# Design review: a helical minibinder against a DUF1877 family protein from Micromonosporaceae

The most distinctive feature of this site is a leucine on a target helix crowded with charge. Acidic residues and an arginine surround it, so a binder has to offer grease to one small patch and well-placed charges to nearly everything else. The target is a DUF1877 family protein from Micromonosporaceae, and the sequence used may be only one domain of it. The structures and outcomes below were all computed; none has been measured in the laboratory.

Target sequence: MSILGSLARVSPELLEQLRAPDAQPYAVLSDHETQIDLDRYWDVLRFLLDAGGVPINPMRSGRLYPSVERAWGGPDGDSCLLAVEEARQVSEFLDARPFSDLAIHLRAAGEAPLYGNKQWDRPDIRDRVELLYEEMVQLFRDAADAGECTVFWAA

Starting minibinder: PGRERLIRLIAEMIAKEYPELSDELREALASGDIDYIAYILMRYYEEYRNDPDNPRLVRLLSLFLEYWV

Predicted starting complex, target first:
């Protein structure tokens, strides 16, 4: 059984709905055109953003990123909600950096206690991580262009 | 849907790294026709599948096949 990560673009109005205690987030977020599947690679991508110095990590809340809101999740994963301005900041960070700038941290990722416990610098695994990184870049570019928020969750 | 997006991204990655394939791939991408893009990538796979000098290209084309098939 694998924990899979997802990122979705959402309008500010939809983000507010997801904050409600009676929200049905998986039903609301089932639209494939507004979300991408990070598969089991969400944690290494999250790590690469940290290591690359992202000002706001769209996949991590808590002390390191106190503005990032957590809304729902179980013991095996989290949810992270970014407001419009936060998503724009992420888009600007990603647009400034090719994947090769972040890939230098893949060896360090292999030493970190990340979900998946893989040799992330293996060429076939690196290619998959790169593909998903590029998909994430496009998602944030689209969100910034549309004035949208983002939601991450792992389940 | 998401499969098609990933296939287009793979084509873009190949076009960026392999200049000799870039013009044809960028033309196919501009068409917006996923069947045409897939046809081009399938042709490259058959051409390069046994080429020991381009291991990353072969890996990217193999990744395309995972989503197309």
């Amino acid at each position: 059984m694998s924990i899979l990560g997802s990122l979705a673009r959402v309008s500010p109005e939809l983000l507010e709905q997801l904050r409600a205690p009676d929200a049905q987030p998986y039903a609301v977020l089932s639209d494939h055109e507004t979300q991408i599947d990070l598969d089991r690679y969400w944690d290494v991508l999250r790590f690469l953003l940290d290591a690359g110095g992202v000002p706001i990590n769209p996949m991590r809340s808590g002390r390191l990123y106190p503005s990032v809101e957590r809304a729902w999740g179980g013991p095996d994963g989290d949810s992270c909600l970014l407001a419009v301005e936060e998503a724009r900041q992420v888009s600007e960070f990603l647009d400034a950096r090719p994947f090769s700038d972040l890939a230098i941290h893949l060896r360090a990722a292999g030493e970190a206690p990340l979900y998946g416990n893989k040799q992330w610098d293996r060429p076939d695994i690196r290619d998959r991580v790169e593909l998903l990184y590029e998909e994430m870049v496009q998602l944030f570019r689209d969100a910034a262009d549309a004035g949208e928020c983002t939601v991450f969750w792992a389940a | 849907p998401g499969r098609e997006r990933l296939i287009r991204l793979i084509a873009e990655m190949i076009a960026k790294e392999y200049p000799e394939l870039s013009d044809e791939l960028r033309e196919a991408l501009a068409s917006g026709d996923i069947d045409y893009i897939a046809y081009i990538l399938m042709r490259y796979y058959e051409e390069y599948r046994n080429d020991p000098d381009n291991p990353r290209l072969v890996r990217l084309l193999s990744l395309f096949l995972e989503y197309w098939v």

The leucine is the target's L131. In the starting model, the binder met it with two helices. Helix 1 brought L6, L9, I10 and M13, and helix 4 brought L63 and Y67. Charged pairs ringed this core: binder R5 with target E135, binder R56 with D127 and E130, binder R59 with D127, and binder E66 with R128. R5 also hydrogen-bonded to the backbone of target Q35, on a neighboring strand. This starting design was the first current lead.

## 1. R56D and E66Q

This variant carried R to D at position 56 and E to Q at position 66, both on helix 4. Assuming the binder acquired both, the complex with the target was predicted to be far less stable. In the current lead, R56 paired with target D127 and E130, though it also sat near the like-charged R126, while E66 paired with R128. The model gave no trustworthy placement for the new side chains. D56 would probably have put a negative charge among acidic residues, but the two substitutions cannot be separated. The lead was unchanged.

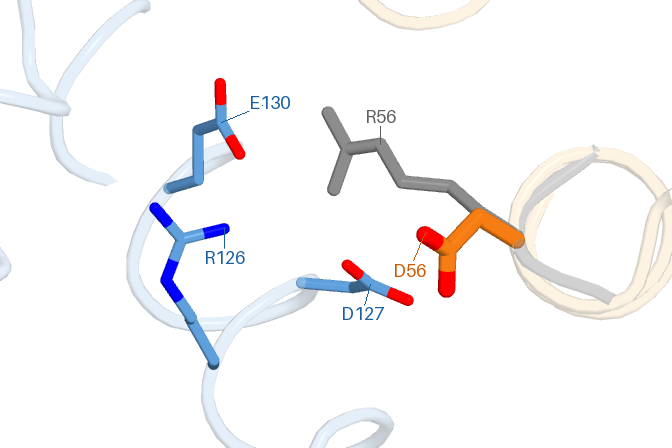
R56D laid onto the earlier design's pose, with the old side chain in gray, the new one in orange and target R126, D127 and E130 in blue. Only one of the repeated predictions is pictured each time, with dashes for its possible hydrogen bonds; the text follows the consensus of the predictions, so the two can differ.

## 2. L6E

The substitution was L to E at position 6, on helix 1. Against the target, the L6E variant was predicted to perform far worse than the current lead. L6 had rested against target L131 and E135. No reliable position for E6 emerged, so its new contacts could not be read. The likely problem was a negative charge replacing a greasy side chain beside an acidic residue. The starting design remained the lead.

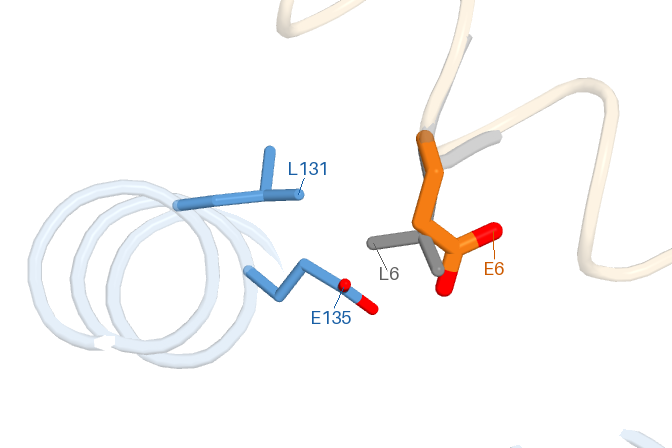
L6E on helix 1 of the binder, with target L131 and E135.

## 3. L6F

Here position 6 went from L to F, which kept it hydrophobic but made it larger and aromatic. The predicted binding outcome for L6F, with the current lead as the point of comparison, was a heavy loss. The old leucine had covered target L131 and E135; the phenylalanine could not be placed with confidence. A plausible reading is that the ring was too bulky for a space that suited leucine. The lead stayed as it was.

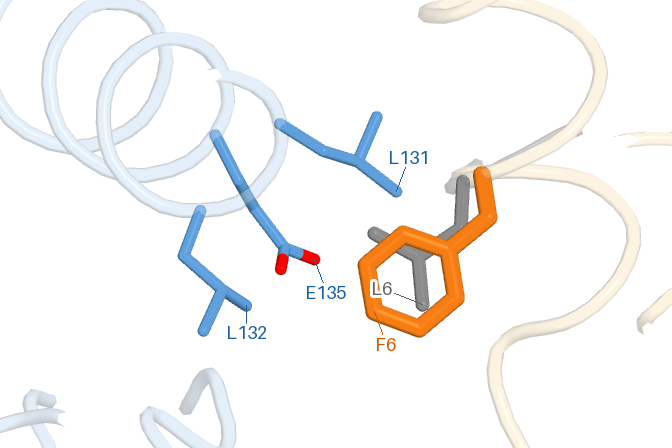
L6F on helix 1 of the binder, with target L131, L132 and E135.

## 4. P1S and K16R

This variant combined P to S at position 1, in the loop before helix 1, with K to R at position 16, on helix 1. Swapping in both was predicted to leave the binder a stronger binder of the target. Neither original residue had held a steady contact. In the new model, R16 formed a salt bridge with target E134, while S1 still had no lasting contact. R56 also no longer sat close to target R126, which removed a like-charge clash. The new salt bridge offers a likely reason for the gain, but P1S was never tested alone, so the credit stays shared. This variant became the current lead, with S1 and R16 carried forward.

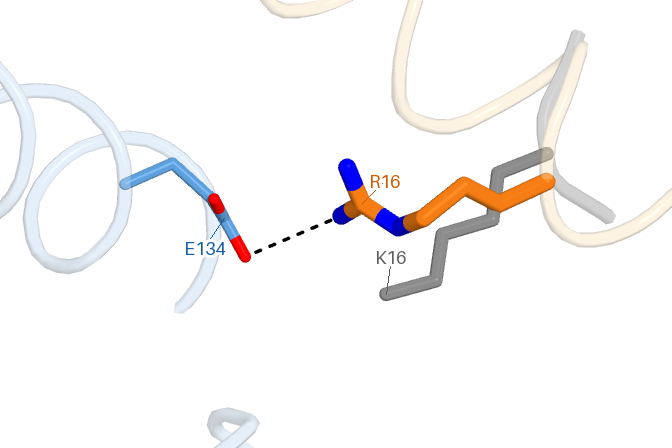
K16R on helix 1 of the binder, with target E134.

## 5. L6A and L63F

The substitutions were L to A at position 6, on helix 1, and L to F at position 63, on helix 4. Assuming the binder acquired both, the complex with the target was predicted to be far less stable. A6 kept only a faint touch on target L131 and E135, where L6 had lain firmly. F63 still covered R128 and L131 and reached D127 as well. Elsewhere, R5 no longer rested against E135, though its salt bridge was not listed as lost, and Y67 came away from L131. The small alanine probably left part of the greasy patch uncovered, but the pair cannot be untangled. The lead from the previous variant stood.

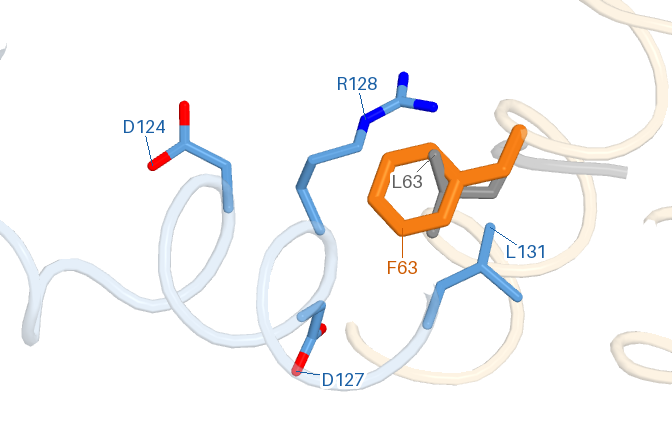
L63F on helix 4 of the binder, with target D124, D127, R128 and L131.

## 6. R16F

Position 16, on helix 1, went from R to F. Against the target, the R16F variant was predicted to perform far worse than the current lead. R16 had been paired with target E134, and the model found no dependable placement for the phenylalanine. An uncharged ring cannot form a salt bridge with a glutamate, which probably accounts for at least part of the loss. R16 was retained.

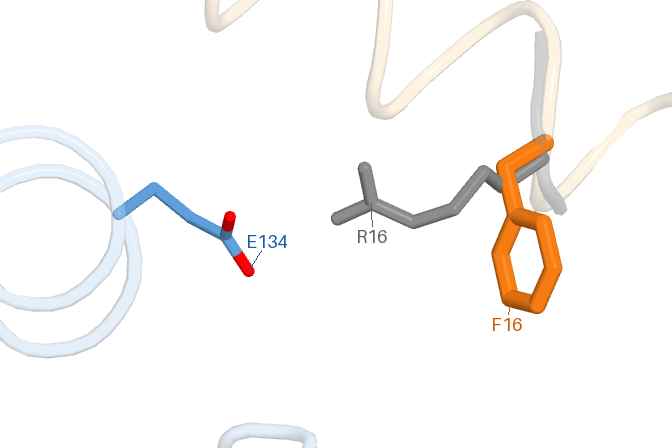
R16F laid onto the earlier design's pose, with target E134.

## 7. R16E and R56K

This variant joined R to E at position 16, on helix 1, with R to K at position 56, on helix 4. The predicted binding outcome for the pair, with the current lead as the point of comparison, was a heavy loss. R16 had bridged to target E134, and R56 to D127 and E130. Neither replacement settled into a position that could be trusted. E16 reversed the charge opposite a glutamate, the more obvious liability, whereas K56 kept its positive charge. Even so, the result belongs to the pair, and the lead did not change.

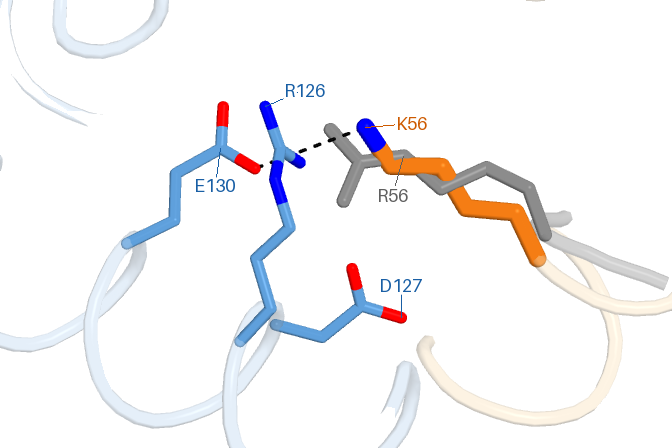
R56K on helix 4 of the binder, with target R126, D127 and E130.

## 8. L9Y

The substitution was L to Y at position 9, on helix 1. Swapping in L9Y was predicted to leave the binder a much weaker binder of the target. In the current lead, L9 lay against target E134 and E135, next to the greasy patch around L131. Tyrosine's position was too uncertain to interpret. Its larger, partly polar side chain may not have fitted where the compact leucine did. L9 was kept.

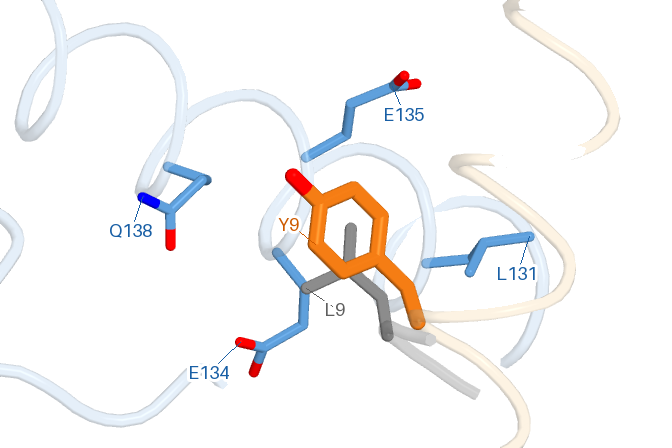
L9Y on helix 1 of the binder, with target L131, E134, E135 and Q138.

## 9. R5T

Position 5, near the start of helix 1, went from R to T. Assuming the binder acquired R5T, the complex with the target was predicted to be far less stable. R5 had both leaned on target E135 and formed a salt bridge with it. T5 made no lasting contact with the target at all. Threonine is short and uncharged, so the loss of that charged pair is the likely reason. The lead kept its arginine.

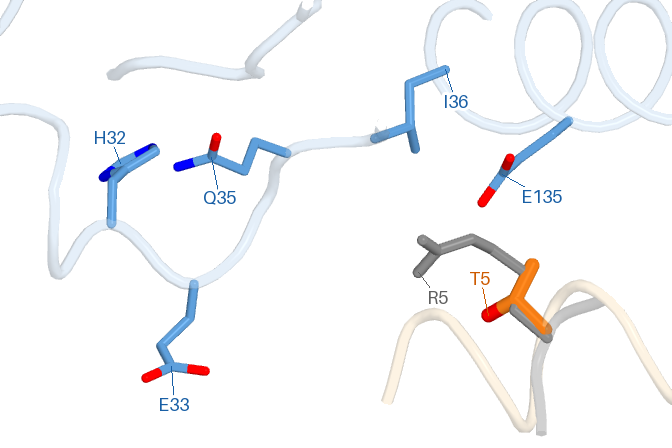
R5T on helix 1 of the binder, with target H32, E33, Q35, I36 and E135.

## 10. S1N and E66R

The two substitutions were S to N at position 1, in the leading loop, and E to R at position 66, on helix 4. Against the target, this variant was predicted to perform far worse than the current lead. S1 had shown no steady contact, while E66 had been bridged to target R128. Neither new side chain could be placed with confidence. R66 would have set one arginine against another, a probable source of repulsion, although S1N may have contributed too. Both original residues stayed.

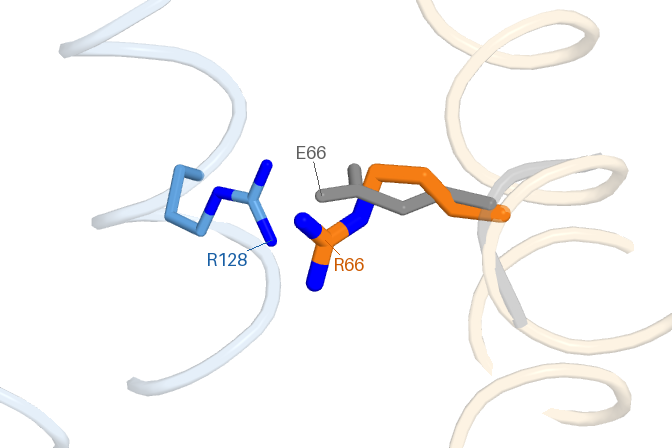
E66R laid onto the earlier design's pose, with target R128.

## 11. S22R and I37T

This variant carried S to R at position 22, on helix 2, and I to T at position 37, on helix 3. The predicted binding outcome for the pair, with the current lead as the point of comparison, was a heavy loss. Neither position touched the target steadily before or after, so the contacts do not explain the result. The cause may lie within the binder itself, but nothing here shows that, or says which substitution mattered. The lead was unchanged.

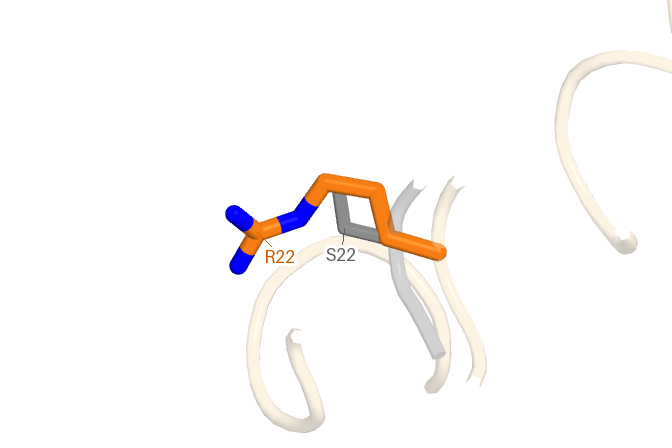
S22R on helix 2 of the binder, with no target residue close enough to be drawn.

## 12. R16Q and E66Q

The substitutions were R to Q at position 16, on helix 1, and E to Q at position 66, on helix 4. Swapping in both was predicted to leave the binder a much weaker binder of the target. Q16 lost the salt bridge to target E134 and gained no steady contact in return. Q66 did hold on to R128, but through a hydrogen bond instead of a salt bridge. M13 also drew away from E134. Removing charge from both positions probably weakened the rim, with the shares unknown. R16 and E66 remained in the lead.

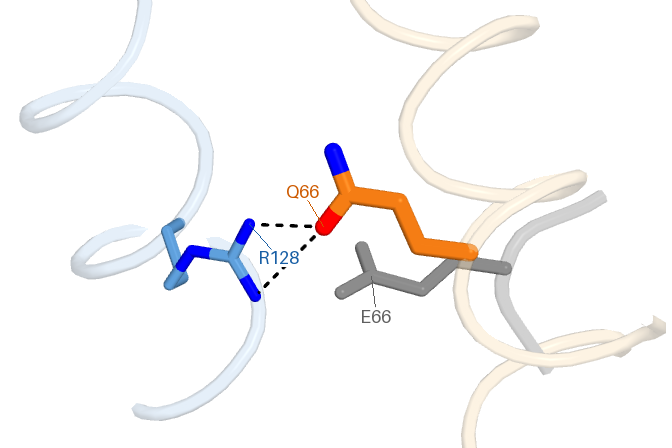
E66Q on helix 4 of the binder, with target R128.

## 13. L6E

L to E at position 6 was tried again, now on the lead carrying S1 and R16. Assuming the binder acquired L6E, the complex with the target was predicted to be far less stable. This time the side chain could be placed. E6 still lay against target L131 and E135, as L6 had, but its negative charge sat close to that of E135. R5 also stopped resting against E135. Like-charge repulsion is the likely reason, since contact at the site was otherwise kept. L6 stayed.

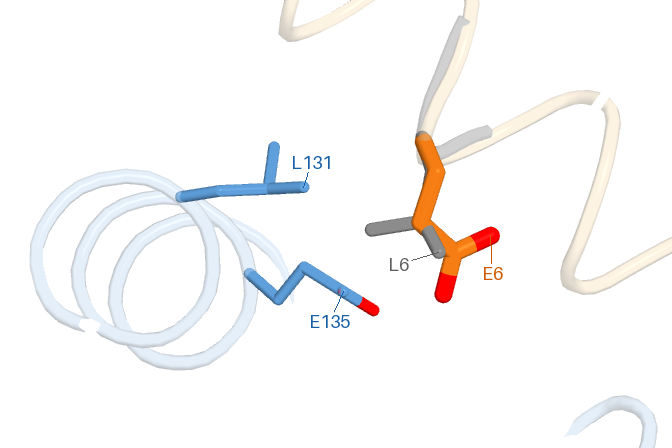
L6E on helix 1 of the later lead, with target L131 and E135.

## 14. I10V and R59L

This variant combined I to V at position 10, on helix 1, with R to L at position 59, on helix 4. Against the target, it was predicted to perform far worse than the current lead. I10 had rested on target L131, while R59 had lain along P123 and D124 and bridged to D127. Neither replacement had a dependable placement. I10V was a mild trim of a greasy side chain, whereas R59L removed a charge that had an acidic partner. The second looks the more costly, but the pairing leaves that unproven. The lead held.

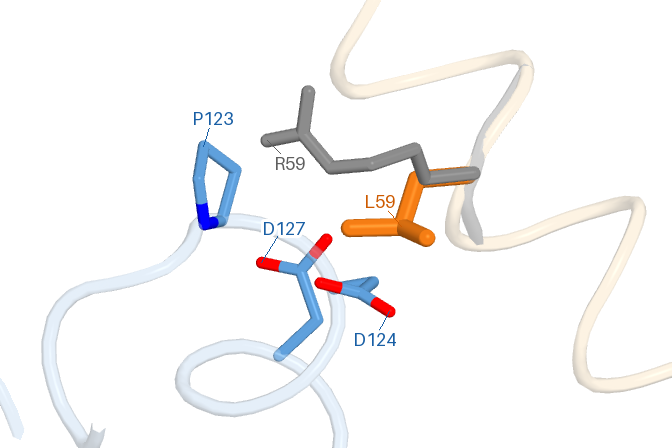
R59L laid onto the earlier design's pose, with target P123, D124 and D127.

## 15. L63Q

Position 63, on helix 4, went from L to Q. The predicted binding outcome for L63Q, with the current lead as the point of comparison, was a heavy loss. L63 had covered target L131 and part of R128, and the model gave no reliable position for Q63. A polar side chain is probably a poor partner for the exposed leucine. L63 was retained.

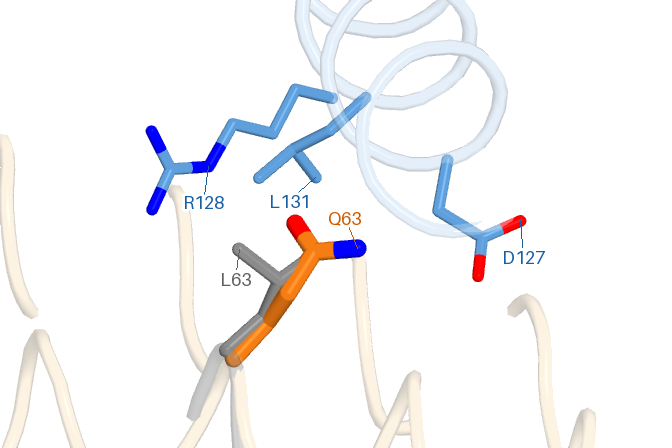
L63Q on helix 4 of the binder, with target D127, R128 and L131.

## 16. S62N

The substitution was S to N at position 62, on helix 4. Swapping in S62N was predicted to leave the binder a stronger binder of the target. Neither S62 nor N62 made a steady contact with the target, so the interface offers no direct explanation for the gain. This variant became the current lead.

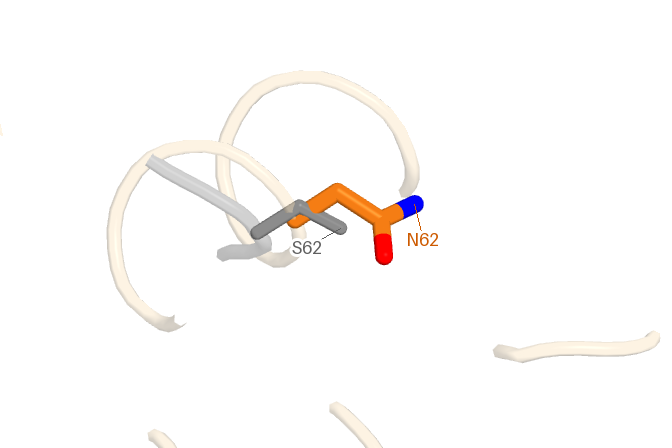
S62N on helix 4 of the binder, with no target residue close enough to be drawn.

## The final design

The overall best was the design carrying P1S, K16R and S62N, predicted to be a far stronger binder than the starting one. Its modelled interface was confident. It kept the greasy core and the charged ring, including the R16 salt bridge to target E134, and the backbone of S1 hydrogen-bonded to E33.

Final minibinder: SGRERLIRLIAEMIAREYPELSDELREALASGDIDYIAYILMRYYEEYRNDPDNPRLVRLLNLFLEYWV

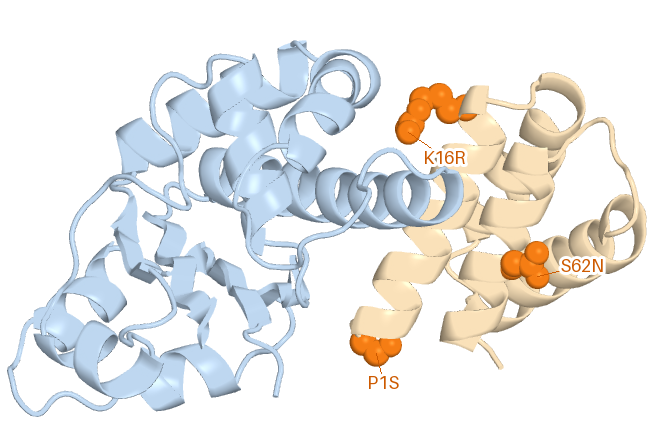
The whole final complex, with the target in pale blue, the binder in pale orange and the side chains that differ from the start as orange spheres.

## What this target wants from a binder

The predictions favor a compact hydrophobic core over target L131, built from L6, I10 and M13 on helix 1 and L63 and Y67 on helix 4, with L9 alongside against E134 and E135. Position 6 is the best tested: glutamate failed in two backgrounds and phenylalanine failed alone, while alanine failed only alongside L63F. Leucine was also favored over tyrosine at position 9 and over glutamine at position 63.

Around that core, the predictions favor charges opposite to the target's. Positions 5 and 16 call for arginine, facing E135 and E134; R5T and R16F each lost heavily alone. Arginine at 56 and 59, facing the acidic stretch around D127, and glutamate at 66, facing R128, look equally sensible. That advice is less certain, because those positions were only ever changed together with others.

The main things to avoid are negative charge near E134 and E135, polar groups over L131, and the assumption that positions away from the interface are free to change. S62N was predicted to help and the S22R and I37T pair to hurt, all without steady target contacts.